Side-chain swaps in an antibody Fv against a DUF2171 protein

The target is a DUF2171 domain-containing protein from Gammaproteobacteria: MNYIDGQTAMVGDEVLIDGRHKGIVVACIDSGQYTAQYPQSEWAYLVEGTLIDTDFGGLIHYKNSANESIALVKRGVNL

The starting Fv, with VH and VL each numbered sequentially: VH: QVQLVQSGAEVKKPGASVKVSCKAFGYTSKEAYDHWVRQAPGQGLEWVGWIYPGSGITNYAQKFQGRVTMTRDTSISTAYMELSRLRSDDTAVYYCARYYITPDGLQIWGQGTMVTVSS VL: DIQMTQSPSSVSASVGDRVTIACRASESVSYPFNWYQQRPGKAPQLLIYAADSLKSGVPSRFSGSGSGTDFTLTINSLQPEDFATYYCQQHMNPTYTFGGGTKLEIK

Every structure and outcome here is a computed prediction, and none is a laboratory measurement.

1. With VH P103V + VL Y31L, predicted binding suffers badly. In the starting design, our first working design, VH P103 in CDR-H3 rests against target I60, Y62 and E68, while VL Y31 in CDR-L1 lies against target H21, D55 and F56. The mutant has no reliable pose. Losing either the rigid proline or the broad aromatic ring could be responsible.

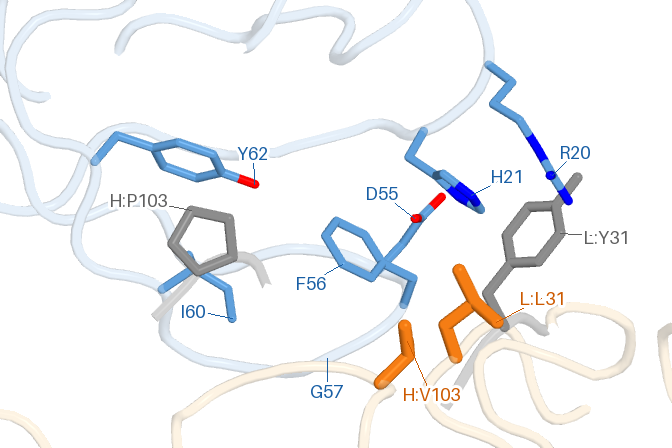
VH P103V + VL Y31L overlaid on the earlier pose near target H21, D55, F56, I60 and Y62, with old side chains gray, new ones orange and target residues blue. Each close-up shows one of several predicted models, with close polar atoms joined by dashes; the text follows the consensus of the predictions, so the two can differ.

2. My read on VH P103E is that it probably brings a large loss in predicted affinity. Again the Fv cannot be placed with confidence, and this time one swap suffices. Glutamate frees the backbone and brings negative charge toward target I60 and E68, plausibly a poor match for both.

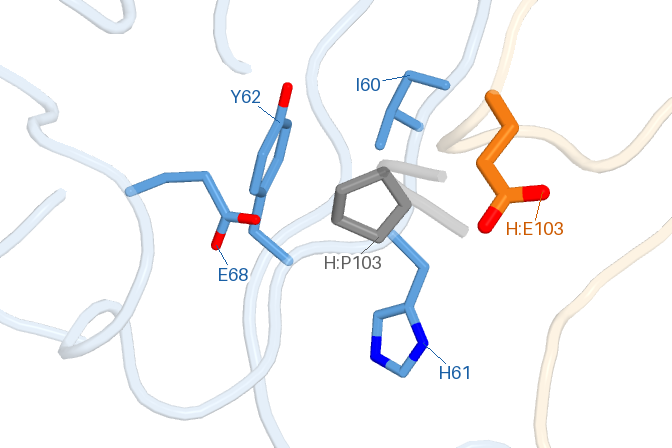
VH P103E overlaid on the earlier pose beside target I60, H61, Y62 and E68.

3. The mutant VH I101S + VL P32Y is classed as strongly affinity-reducing in the prediction. VH I101 contacts target L59 and H61 and makes a backbone-to-backbone hydrogen bond with the latter, while VL P32 touches target D55. No dependable pose remains. Serine removes hydrophobic surface and tyrosine may crowd CDR-L1, but the pair leaves these effects unseparated.

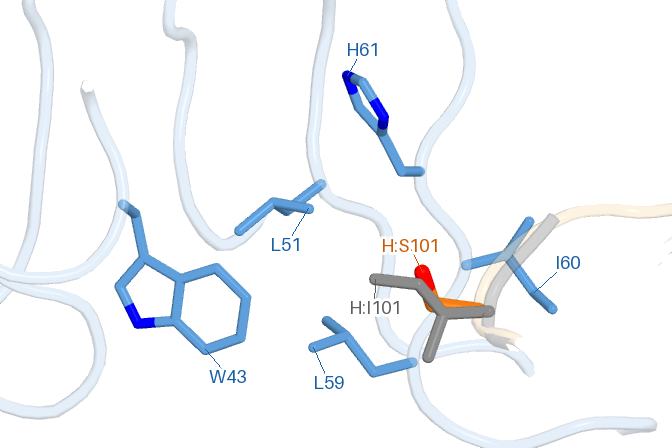
VH I101S overlaid on the earlier pose among target W43, L51, L59, I60 and H61.

4. Bearing VH E31P + VL M92R, the binder is predicted to bind more strongly. VH E31 in CDR-H1 hydrogen-bonds to target H61 and forms a salt bridge with target K63. Proline gives these up but still lies against target L46 and H61. VH K30 lets go of target Y45, and VH I101 trades packing with target H61 for W43. VL position 92 has no consistent contact before or after. Proline may steady its loop, but the contacts do not explain the gain. Both swaps enter the working design.

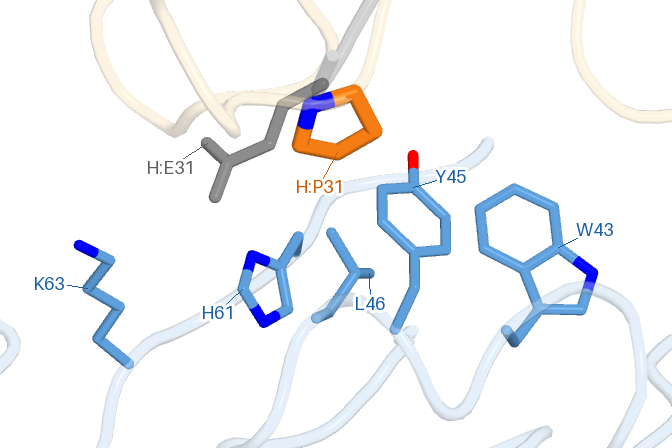
VH E31P with target W43, Y45, L46, H61 and K63.

5. According to the prediction, VL P32H + VL A50S binds far worse than the working design. At this stage VL P32 and VL A50, in CDR-L2, both lean on target F56. The mutant yields no trustworthy pose. A phenyl ring may favor small nonpolar neighbors over a bulky histidine or a hydroxyl, though neither swap is tested alone.

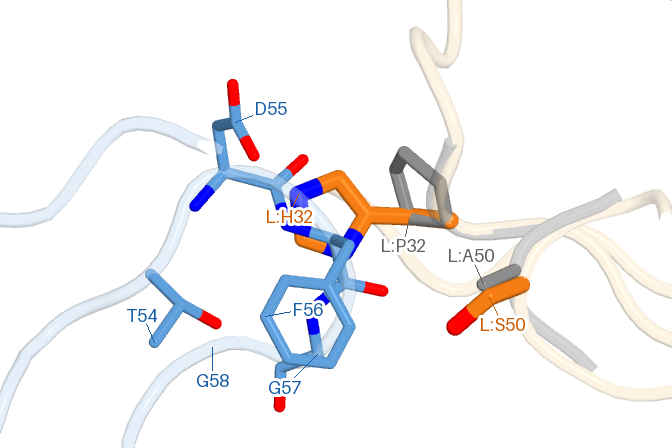
VL P32H + VL A50S overlaid on the earlier pose along target T54 to G58.

6. Here VH G54H + VL P94H raises predicted binding. VH G54 in CDR-H2 only grazes target E42, whereas histidine hydrogen-bonds to its backbone and lies against both E42 and Y45 on the target's helix. In CDR-L3, VL H94 reaches target G58, where proline had no lasting contact. Either added foothold could account for the gain, and both swaps are kept.

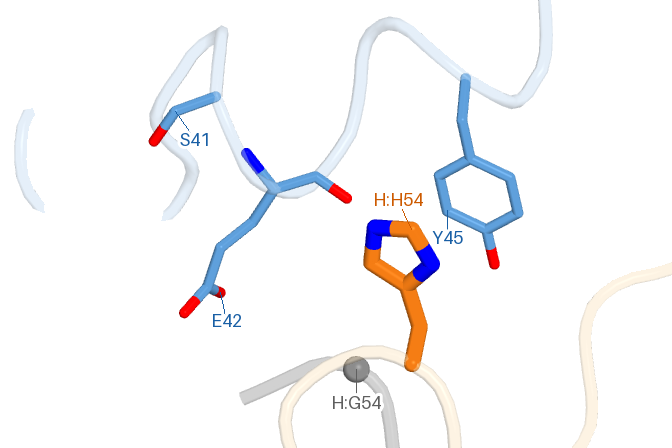
VH G54H beside target S41, E42 and Y45.

7. With VH I101F, modelled binding suffers. Phenylalanine retains isoleucine's contacts with target W43 and L59 and the backbone bond to target H61, and it adds target I60. VL H94 also gains a hydrogen bond to target D53 and contact with target L59. These additions do not explain the loss; perhaps the rigid ring fits less comfortably than an aliphatic chain. Isoleucine stays.

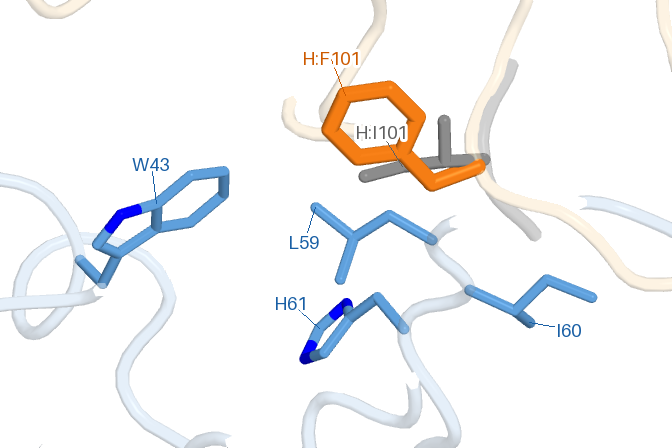
VH I101F among target W43, L59, I60 and H61.

8. My read on VL P32G is a probable gain in predicted affinity. Proline's contact with target F56 gives way to a backbone-to-backbone hydrogen bond with target D55. VL S30 and the backbone of VL Y31 now bond to that aspartate too. Elsewhere, VH I101 regains packing with target H61 and VL H94 leaves target G58. Glycine has the amide hydrogen and flexibility that proline lacks, which likely lets CDR-L1 settle against the target loop. The swap joins the working design.

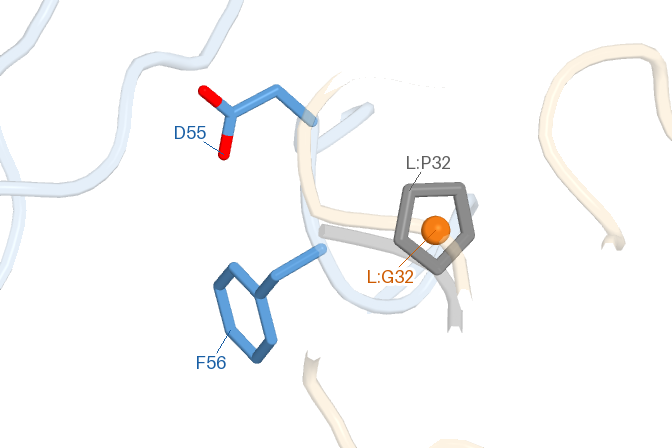
VL P32G beside target D55 and F56.

9. The mutant VH P103R is computed to be affinity-reducing. Arginine forms salt bridges with target D18 and E68 but abandons proline's contacts with target I60 and Y62, and VH I101 loses target W43. Charge pairing apparently cannot repay the lost nonpolar fit, so proline stays.

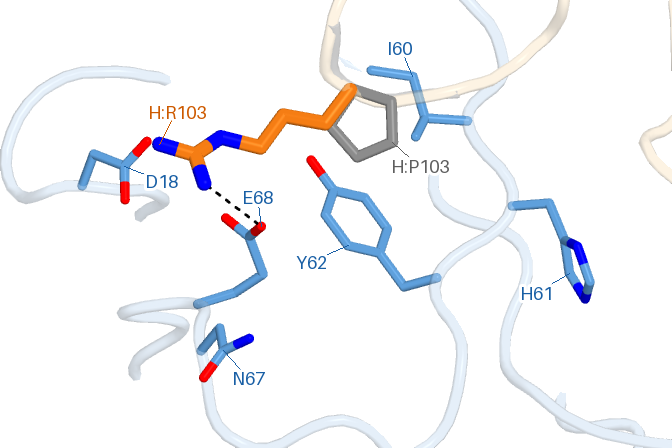
VH P103R with target D18, I60, Y62 and E68.

10. Bearing VH Y52F + VL H91N, the binder is expected to bind with about the same strength. VH F52 still meets target W43 but lacks the hydroxyl that bonded to target Y45. VL H91 sits against target G57, whereas the smaller asparagine only brushes target F56 and G57. Neither lost interaction looks essential, unless the swaps offset each other. The working design is unchanged.

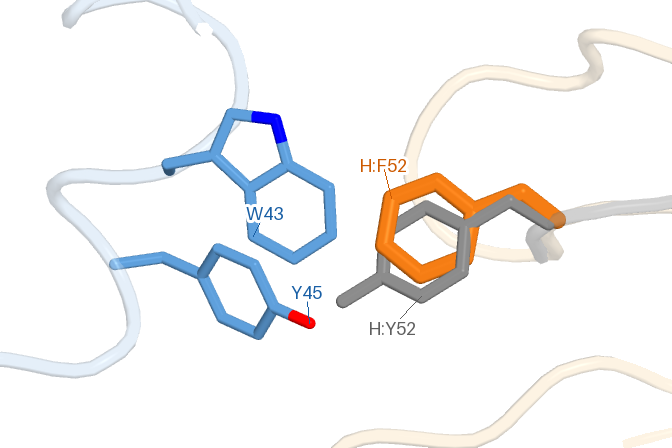
VH Y52F beside target W43 and Y45.

11. According to the prediction, VH I101L + VL H91N binds better than the working design. Leucine keeps target W43, L59 and the backbone bond to H61, while its packing shifts from target H61 to I60. VL N91 merely skims target F56 to G58. VH P103 now reaches target F56, and VL S30 presses against target D55. Leucine's different branching may suit this hydrophobic patch, but no mutant isolates it. Both swaps are carried forward.

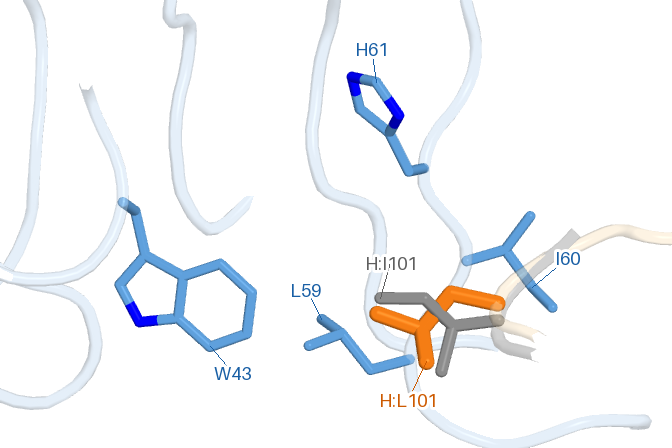
VH I101L among target W43, L59, I60 and H61.

12. Here VH S55G keeps predicted binding roughly steady. Serine rests on target E42, and glycine nearly loses touch with it. VH I57 picks up contact with that glutamate, which may compensate. The working design retains serine.

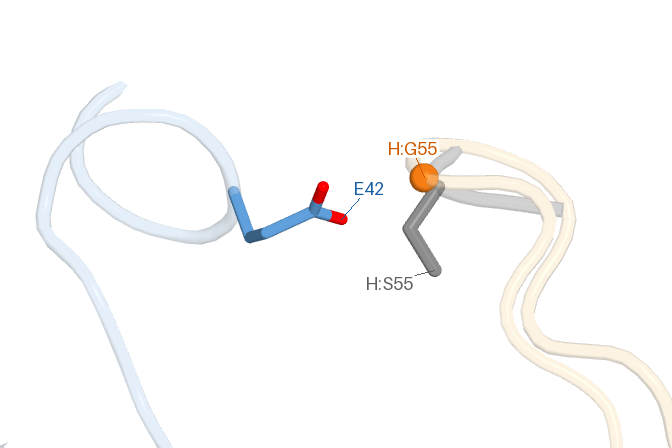
VH S55G beside target E42.

13. With VL G32D, computed binding suffers severely. Glycine's backbone bonds to target D55, whereas the mutant has no credible pose. Aspartate adds bulk where the backbones approach closely and puts a negative charge near another, so crowding and repulsion are both reasonable suspects.

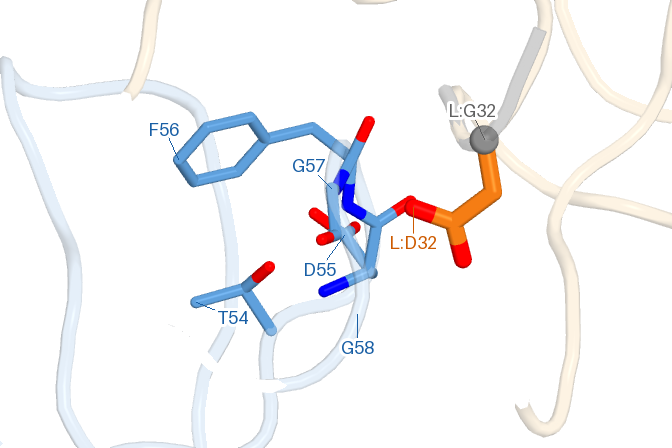
VL G32D overlaid on the earlier pose along target T54 to G58.

14. My read on VH L101F + VL A50V is that predicted affinity probably falls a long way. Phenylalanine keeps leucine's partners, and VL V50 touches target H21 as well as F56. However, VH P103 loses target F56, and VL Y31 no longer packs against target D55. The added bulk may displace these neighbors. Mutant 7 already argues against phenylalanine, while valine's share is unknown.

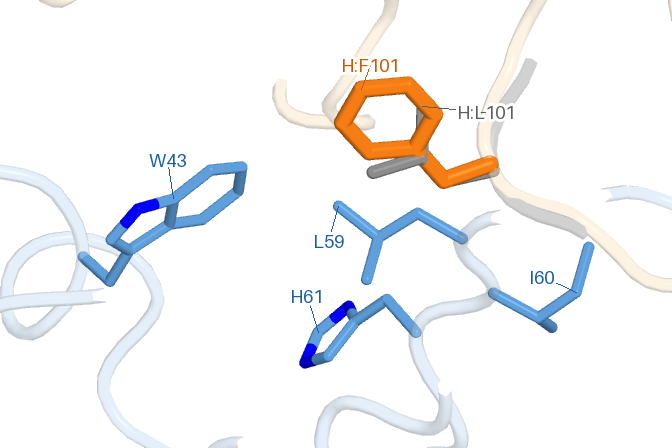
VH L101F among target W43, L59, I60 and H61.

15. The mutant VL F33S is classed as about affinity-neutral in the prediction. VL F33 scarcely reaches target F56, and serine has no stable contact, as suits a peripheral position. VL N91 and VL R92 gain hydrogen bonds to the backbones of target F56 and T54, respectively, without evident benefit. The swap is not kept.

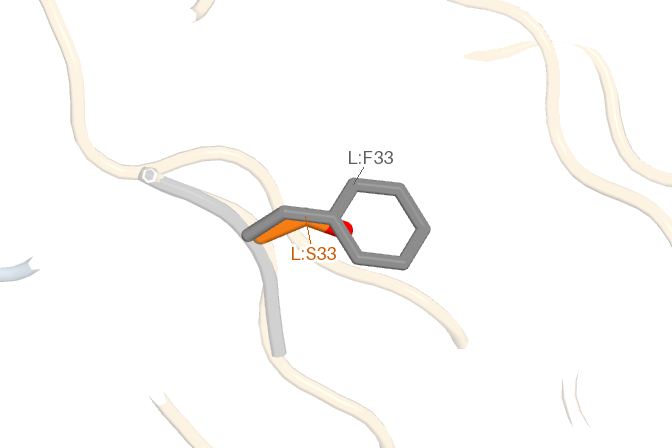
VL F33S, with no target residue near enough to draw.

16. Bearing VH L101D, the binder is predicted to bind far less strongly. Leucine sits among target W43, L59 and I60, and with aspartate no convincing pose emerges. The side chains branch alike, so the likely problem is burying a charge in a hydrophobic site.

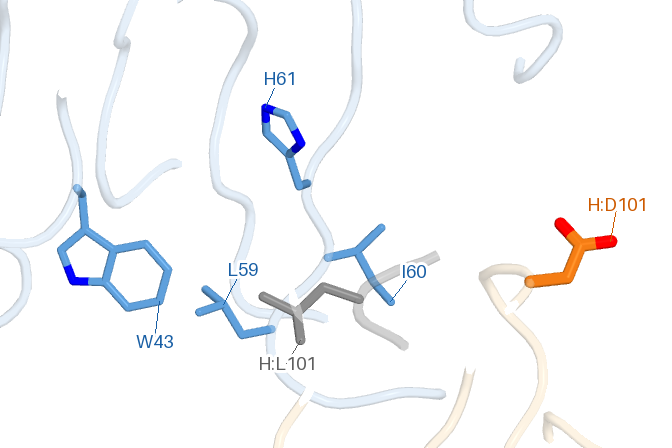
VH L101D overlaid on the earlier pose among target W43, L59, I60 and H61.

17. According to the prediction, VH H54K + VH S55Y binds worse than the working design. Lysine keeps histidine's contact with target Y45 but loses target E42. Tyrosine keeps serine's contact with target E42, bonds to its backbone and also reaches target Y45. The contacts offer no clear reason for the loss, though a flexible lysine may cover the helix less well than a ring. Neither swap is kept.

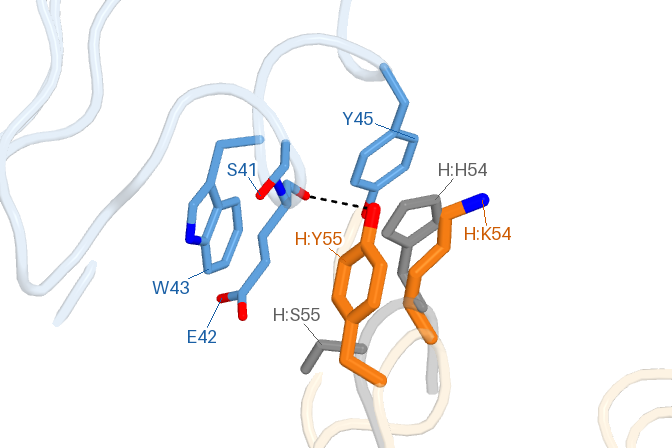
VH H54K + VH S55Y beside target S41, E42, W43 and Y45.

The best design overall is mutant 11, which has a confidently modelled interface and is predicted to bind far better than the start. It carries VH E31P + G54H + I101L and VL P32G + H91N + M92R + P94H: VH: QVQLVQSGAEVKKPGASVKVSCKAFGYTSKPAYDHWVRQAPGQGLEWVGWIYPHSGITNYAQKFQGRVTMTRDTSISTAYMELSRLRSDDTAVYYCARYYLTPDGLQIWGQGTMVTVSS VL: DIQMTQSPSSVSASVGDRVTIACRASESVSYGFNWYQQRPGKAPQLLIYAADSLKSGVPSRFSGSGSGTDFTLTINSLQPEDFATYYCQQNRNHTYTFGGGTKLEIK

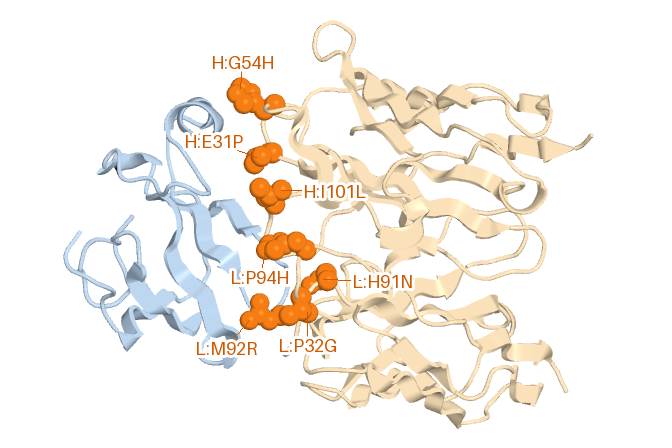
The final complex, with the target pale blue, the binder pale orange and side chains that differ from the start as orange spheres.

The predictions favor a nonpolar CDR-H3 against the target strand from L59 to Y62. VH 101 wants a medium aliphatic side chain, leucine or isoleucine, against target W43 and L59, with its backbone bonded to target H61. VH 103 does best as proline, next to target F56, I60 and Y62. At target D55 and F56, the favored arrangement is glycine at VL 32, allowing backbone hydrogen bonds, with VL Y31 and a small VL A50 nearby, although those two are varied only in pairs.

Around this core, VH P31 meets target L46 and H61, and the rings of VH Y52 and VH H54 cover target E42, W43 and Y45. VL D52 forms a salt bridge with target R20 whose importance is untested. The predictions argue against charge at VH 101 or VH 103, phenylalanine at VH 101, and aspartate or probably any bulky residue at VL 32, even when a swap appears to add contacts.